# Mutating a nanobody against an archaeal DUF192 protein

The target is a DUF192 domain-containing protein from Archaea.

Target sequence: MIQNKTKNKILTDESKLLSNPWEQSKGLMFSKKKGDYGLIFDFGKERQVSLHMFFVFYSIDVLFLDSNKKVVDMKQGFKPFTTYTAKKRVKYVLELPNKVISLTNTSLGDLISIK

Starting nanobody, numbered sequentially along the chain: QVQLQESGGGLVQAGGSLTLSCAVSGLTFSRYNVGWFRQAPGKEREFVAAINSSGDITYYTDSVKGRFTISRDNAKNTVFLQMNSLKPEDTAVYYCAAGRARGYGAGLLDGPFIYWGQGTQVTVSS

The predicted pose of the binder on its target:
Amino acid sequence: MIQNKTKNKILTDESKLLSNPWEQSKGLMFSKKKGDYGLIFDFGKERQVSLHMFFVFYSIDVLFLDSNKKVVDMKQGFKPFTTYTAKKRVKYVLELPNKVISLTNTSLGDLISIK
Amino acid sequence: QVQLQESGGGLVQAGGSLTLSCAVSGLTFSRYNVGWFRQAPGKEREFVAAINSSGDITYYTDSVKGRFTISRDNAKNTVFLQMNSLKPEDTAVYYCAAGRARGYGAGLLDGPFIYWGQGTQVTVSS
Repeated sequence: MIQNKTKNKILTDESKLLSNPWEQSKGLMFSKKKGDYGLIFDFGKERQVSLHMFFVFYSIDVLFLDSNKKVVDMKQGFKPFTTYTAKKRVKYVLELPNKVISLTNTSLGDLISIK
Repeated sequence: QVQLQESGGGLVQAGGSLTLSCAVSGLTFSRYNVGWFRQAPGKEREFVAAINSSGDITYYTDSVKGRFTISRDNAKNTVFLQMNSLKPEDTAVYYCAAGRARGYGAGLLDGPFIYWGQGTQVTVSS
């Protein structure tokens, strides 16, 4: 479960942790339902991160977290066949179903809990 | 080894048509999404069109919608890009690329899951 503690909202009920580079590169889980799954990238330390949506045919929302799990950047409606580079160095990336950020009123500076 | 080989490029007058092909070997083609990208001189590589592994979902960049059609033939391990009503701004090197269909969401840009062809030149004269 991924929760926005600051807003007291659940972001997703189910999630998968991707902690090694192989899993992070492969994307080991499909979500076929809106709101069903979040992917958690844990890089072990803060780093620069660039993502691509090559060969993904649906939009998603993305949260970028520092070492304290504070939201330091966001990408709402990350579209198929585009790229995005996080504006800050980050330890965690959360890939969420489309529109979860707006539906939960998640903002920069919010604290995230990952169970 | 995985190979993606583009063909069908060339010189064509504005308003004309070309069909690009991408022959794919060294992978289980039916498990891969395939796309076309292009790069004009002095510009970054940009997305053109993509088709999912089963062939039932397509996506196009806005500037080519209604003019370009992507298709695939899984029996022949080939993806096609039919380009109609060509314009000088379509001039570029066209690349095909393949990515695993069952991957989740966005990936790391520096990750190892995208296979690229070597490109074929399309030149549209006015």

Every structure here is computed rather than measured, as is every verdict on whether a mutation helps or hurts binding.

Trial 1. In the presence of G105T and P112I, predicted binding to the target appears diminished. In the binder's CDR3 loop, Gly105 only grazes the target's Val56 and Glu95, while Pro112 rests on its Ser25. The variant cannot be placed reliably on the target. Glycine and proline both shape backbones, so replacing them may disturb the loop. The starting design remains the parent sequence.

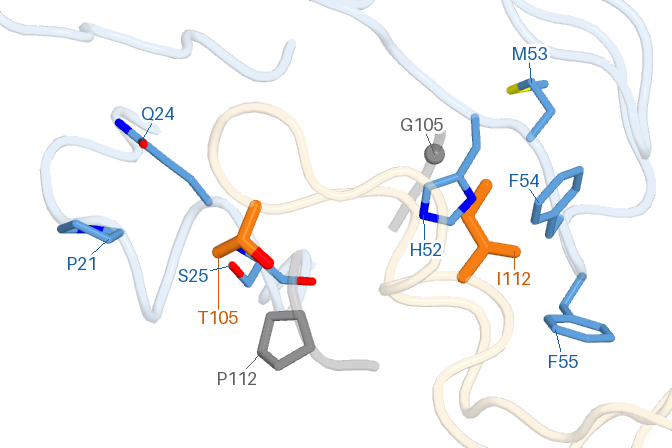
G105T and P112I laid onto the parent's pose near the target's Ser25, His52 and Phe54, with old side chains gray, new ones orange and target residues blue. Dashes in these pictures mark polar contacts in a single prediction; a bond that most other predictions lack is treated as absent in the text.

Trial 2. The Y104F and L109A variant is predicted to leave this binder less able to bind the target. In CDR3, Tyr104 lies against the target's Gly27, Phe30 and Leu39. Leu109 makes a backbone hydrogen bond with the target's Ser50 and packs against that residue, His52 and Thr83. No dependable pose emerges, so the lost hydroxyl and the lost leucine bulk are both suspects.

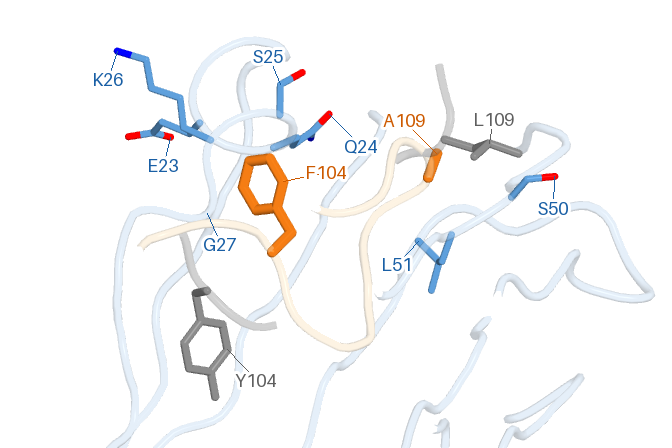
Y104F and L109A overlaid on the parent's pose, with the target's Ser25, Gly27 and Ser50.

Trial 3. Predicted binding after Y59P and A106P: reduced, tentatively. Tyr59 in CDR2 covers the target's Pro80 and Phe81. Ala106 in CDR3 nestles among the target's Leu51, Met53 and Phe78, and its backbone hydrogen-bonds to Glu95. The variant's placement is uncertain, but proline lacks a backbone NH to donate, which could cost the Glu95 bond.

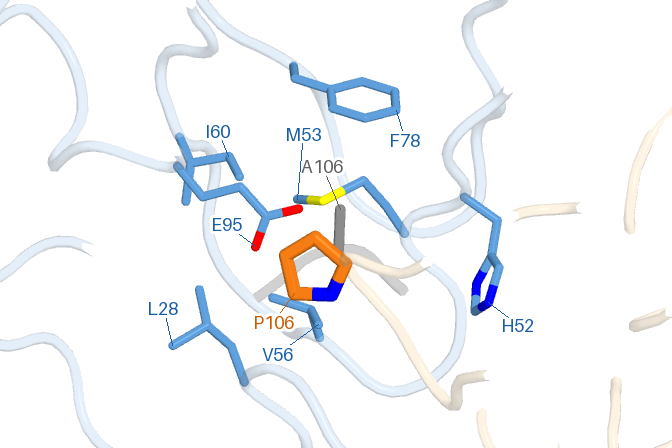
A106P among the target's Met53, Phe78 and Glu95.

Trial 4. The variant with A101S and A106P is annotated as lowering predicted affinity. Ala101 in CDR3 scarcely reaches the target's Phe30, and again the model finds no convincing complex. Proline at 106 is common to this trial and the previous one, which makes it the likelier cause, though it is not tested alone.

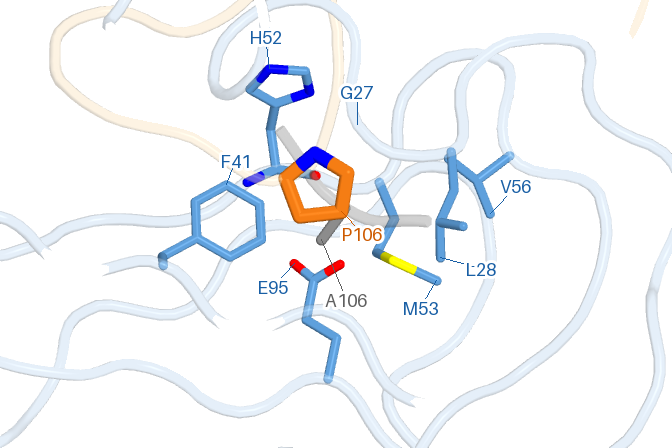
A106P with the target's His52, Met53 and Glu95.

Trial 5. For binding to the target, G103K with G111L is predicted to be beneficial. Both CDR3 glycines sit at the fringe of the interface. Lys103 now makes a backbone hydrogen bond to the target's Tyr58, and Leu111 packs against Ser25, which the glycine only brushed. The binder's Ala50 and Ala97 pick up the target's Phe55 as Phe37 lets it go, and Arg102 reaches Met29. The pair may be using spare room around the loop, and this variant becomes the parent sequence.

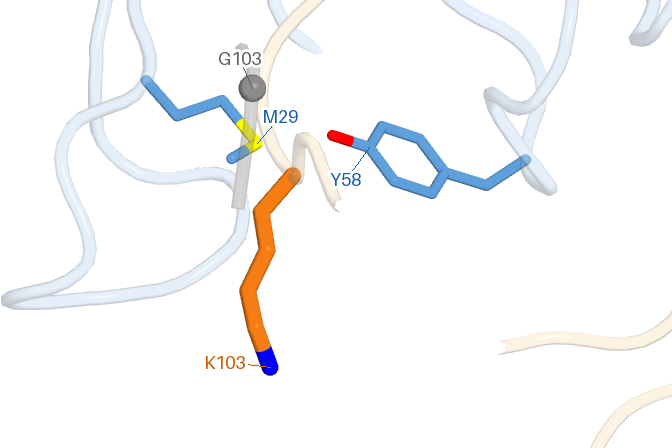
G103K near the target's Met29 and Tyr58, with the old binder laid onto the new pose.

Trial 6. The F113W and I114K variant is expected to lose affinity for the target. In CDR3, Phe113 leans on the target's Trp22, Ser25 and Lys26, and Ile114 on its Phe54 and Phe55. With no trustworthy pose the cause is an inference: lysine brings a charge to a greasy patch, and tryptophan may be too bulky.

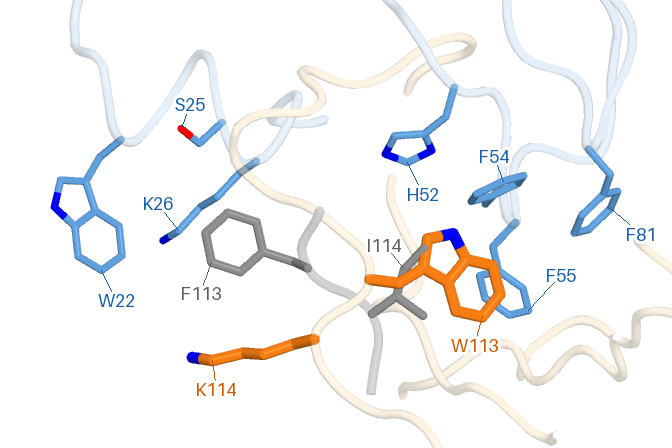
F113W and I114K overlaid on the parent's pose, near the target's Trp22, Ser25, Phe54 and Phe55.

Trial 7. In the presence of V34P and Y59H, modelled binding appears diminished. Position 34 in CDR1 stays at the edge of the target's Phe55, and His59 keeps the tyrosine's contacts with Phe57, Pro80 and Phe81. Further off, the binder's Tyr104 gains the target's Leu28 but loses a backbone hydrogen bond to Tyr58, and Phe113 leaves Lys26. The local contacts explain little, though proline may strain the binder's backbone.

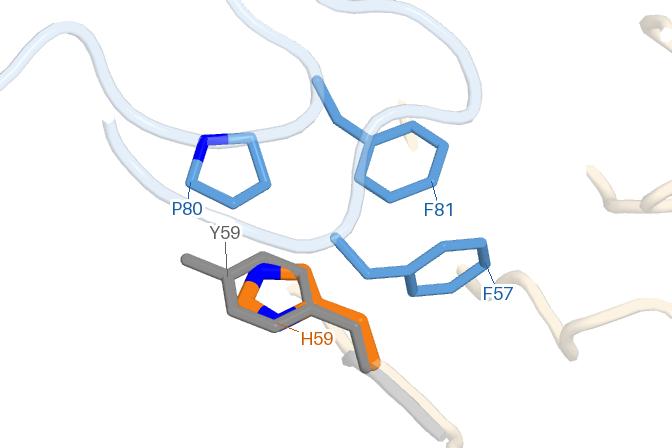
Y59H beside the target's Phe57, Pro80 and Phe81.

Trial 8. The V34T and F113T variant is predicted to leave this binder better able to bind the target. Thr34, like valine, hardly meets the target's Phe55. Thr113 keeps the target's Ser25 but gives up Trp22 and Lys26, while the binder's Leu111 gains Gln24 and Ile114 gains His52. A smaller residue at 113 may let its neighbors settle closer, although neither mutation is isolated. Both join the parent sequence.

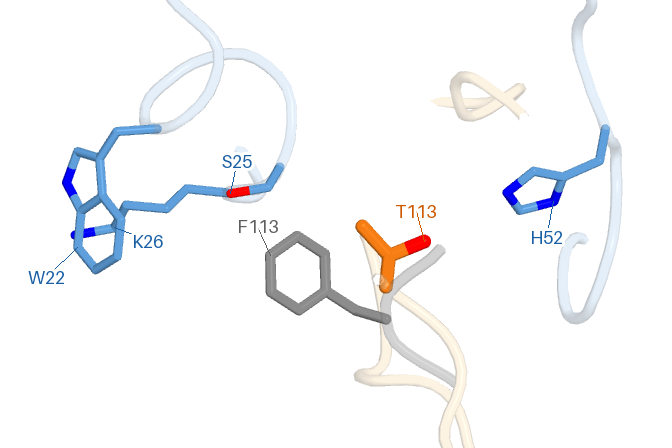
F113T with the target's Trp22, Ser25, Lys26 and His52.

Trial 9. Predicted binding after A50Y and A106Y: sharply reduced. Ala50 in CDR2 sits against the target's Phe55, Phe57 and Phe81, and Ala106 is tucked against Leu51, Met53 and Phe78. The variant yields no credible complex. These alanines probably work because they are small, and a tyrosine ring at either site could hold the proteins apart.

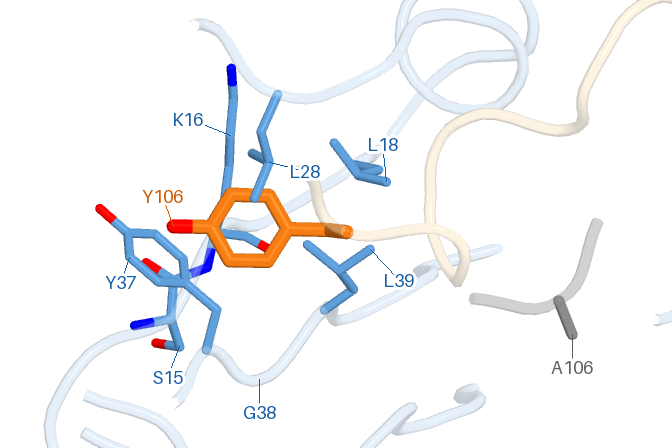
A106Y overlaid on the parent's pose, with the target's Leu28, Tyr37 and Leu39.

Trial 10. The variant with A106L and D110N is annotated as strongly lowering predicted affinity. Leucine suits the hydrophobic surroundings of position 106 chemically, but may not fit there. Asparagine removes the charge with which Asp110, also in CDR3, forms a salt bridge to the target's Arg47. The pose is too uncertain to say which matters more.

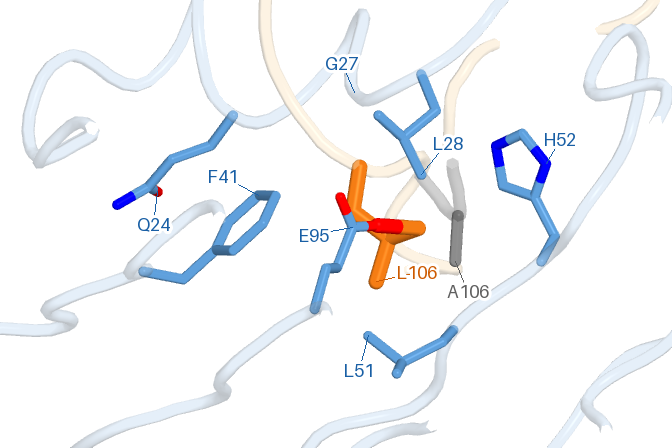
A106L among the target's Leu28, Phe41, Leu51 and Glu95.

Trial 11. For binding to the target, Y104L with G105M is predicted to be detrimental. Leu104 trades the tyrosine's packing on the target's Leu39 for Tyr37, and makes a backbone hydrogen bond to Tyr58 as Lys103 loses its own. Met105 reaches the target's Gly27, Leu28, Leu39, Phe41 and Glu95, far more than glycine did. The added contact does not pay off, perhaps because the loop needs glycine's flexibility or the ring at 104.

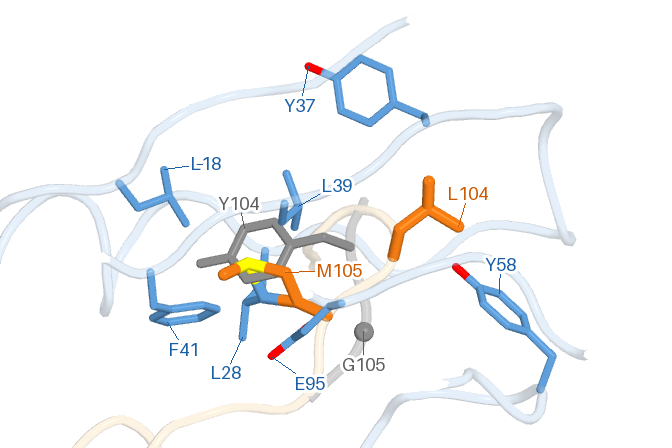
Y104L and G105M near the target's Leu28, Tyr37, Leu39 and Tyr58.

Trial 12. The L109V and T113M variant is expected to lose affinity for the target. Val109 keeps the backbone bond to the target's Ser50 and the packing on Ser50 and His52, and adds Leu51. Met113 stays on the target's Ser25. The binder's Tyr104 gains a hydrogen bond to the backbone of Gly35, while Ile114 loses His52. These shifts offer no clear explanation.

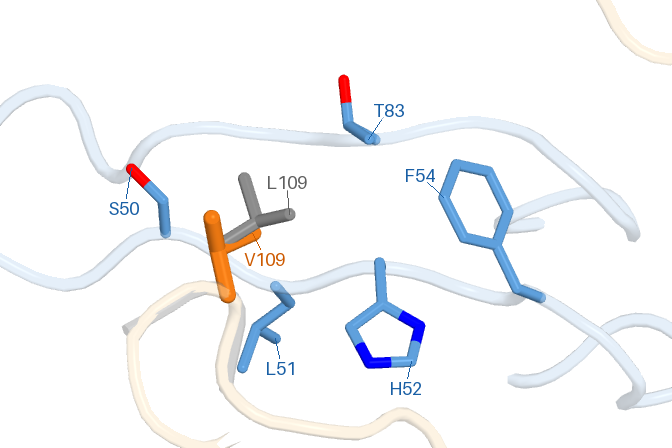
L109V against the target's Ser50, Leu51 and His52.

Trial 13. In the presence of I57V and I114A, computed binding appears diminished. Val57 in CDR2 still meets the target's Phe57, but Ala114 loses isoleucine's hold on His52 and only skims Phe55. The binder's Ala50 also loses Phe55, and Thr113 moves from the target's Ser25 to His52. Thinner cover over this aromatic patch is a plausible cause.

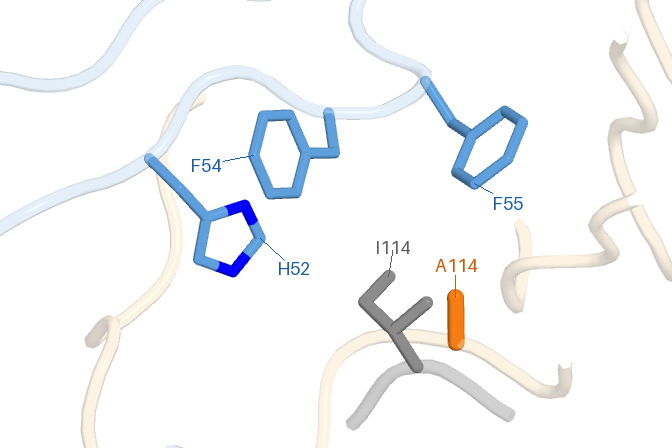
I114A facing the target's His52, Phe54 and Phe55.

Trial 14. The G99S and L109P variant is predicted to leave this binder much less able to bind the target. Gly99 in CDR3 has only a glancing contact with the target's Phe55, whereas Leu109 pairs backbone to backbone with Ser50. The model cannot settle on a pose. Proline, with its rigid ring and missing NH, seems the likelier problem because it could break that pairing.

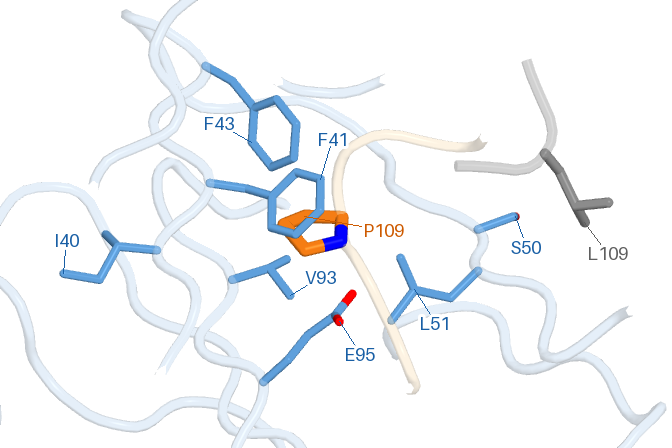
L109P overlaid on the parent's pose, near the target's Phe43, Ser50 and Leu51.

Trial 15. Predicted binding after I57W and A106H: greatly reduced. Both mutations add bulk, one where Ile57 meets the target's Phe57 and the other at the snug Ala106 site, where histidine also brings polar atoms. No reliable pose results. Crowding at 106 would fit the tyrosine and leucine trials, but tryptophan may share the blame.

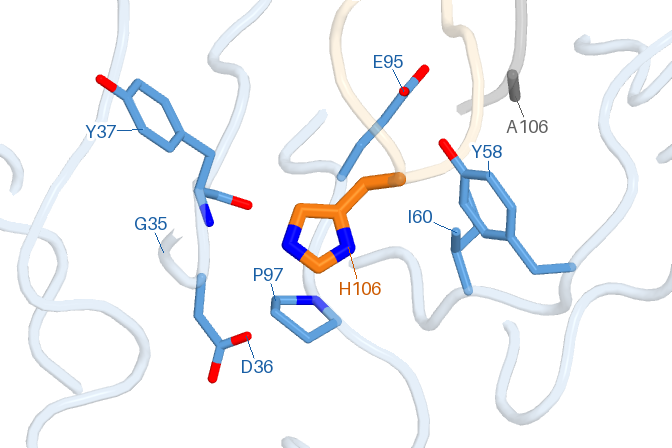
A106H overlaid on the parent's pose, with the target's Tyr37, Tyr58 and Glu95.

Trial 16. The variant with I51K and G99E is annotated as enhancing predicted affinity. Lys51 in CDR2, like isoleucine, is only marginally in contact with the target's Phe57. Glu99 now packs against the target's Phe55, presumably through the nonpolar part of its side chain. The binder's framework residue Phe37 regains Phe55, while Ile114 loses His52. Fuller packing around Phe55 may explain the gain, though the mutations are not separated. Both are kept.

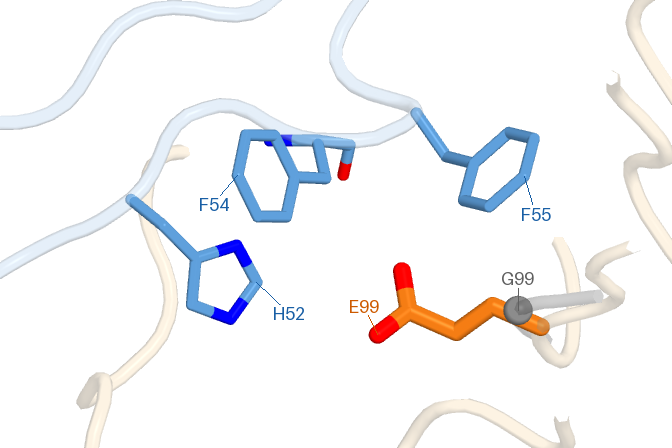
G99E beside the target's His52, Phe54 and Phe55.

The best design overall comes from trial 16 and carries V34T, I51K, G99E, G103K, G111L and F113T. Its interface is modelled with confidence, and it is predicted to bind far better than the starting nanobody.

Final sequence: QVQLQESGGGLVQAGGSLTLSCAVSGLTFSRYNTGWFRQAPGKEREFVAAKNSSGDITYYTDSVKGRFTISRDNAKNTVFLQMNSLKPEDTAVYYCAAERARKYGAGLLDLPTIYWGQGTQVTVSS

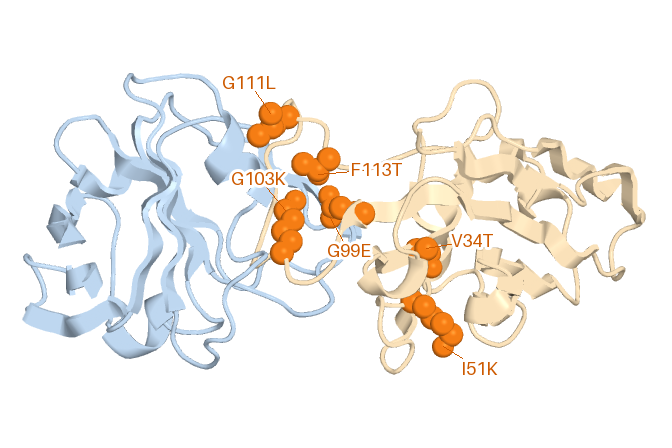
The final complex, with the target pale blue, the binder pale orange and side chains that differ from the start as orange spheres.

So what does this target want? The predictions favor close cover of its Phe54, Phe55, Phe57 and Phe81. The binder supplies aromatic rings at 37, 47 and 59, isoleucines at 57 and 114, a small alanine at 50, and further packing from Asn33, Asn52, Ala97 and Glu99.

They also favor keeping the middle of CDR3 intact: Tyr104 against the target's Leu39, glycine at 105, and a small Ala106 with its backbone bond to Glu95. Gly107 and Leu109 pair with the backbone of the target's His52 and Ser50, Leu108 packs against Phe41 and Phe43, and Asp110 provides a negative charge for Arg47. The glycines at 99, 103 and 111 appear to have room for longer side chains, and a compact threonine serves at 113.

The predictions argue against bulk at 50 or 106, proline at 34, 59, 106 or 109, and a charged or shortened residue at 114. Every trial pairs two mutations, so these preferences are inferred, with the case for alanine at 106 the best supported.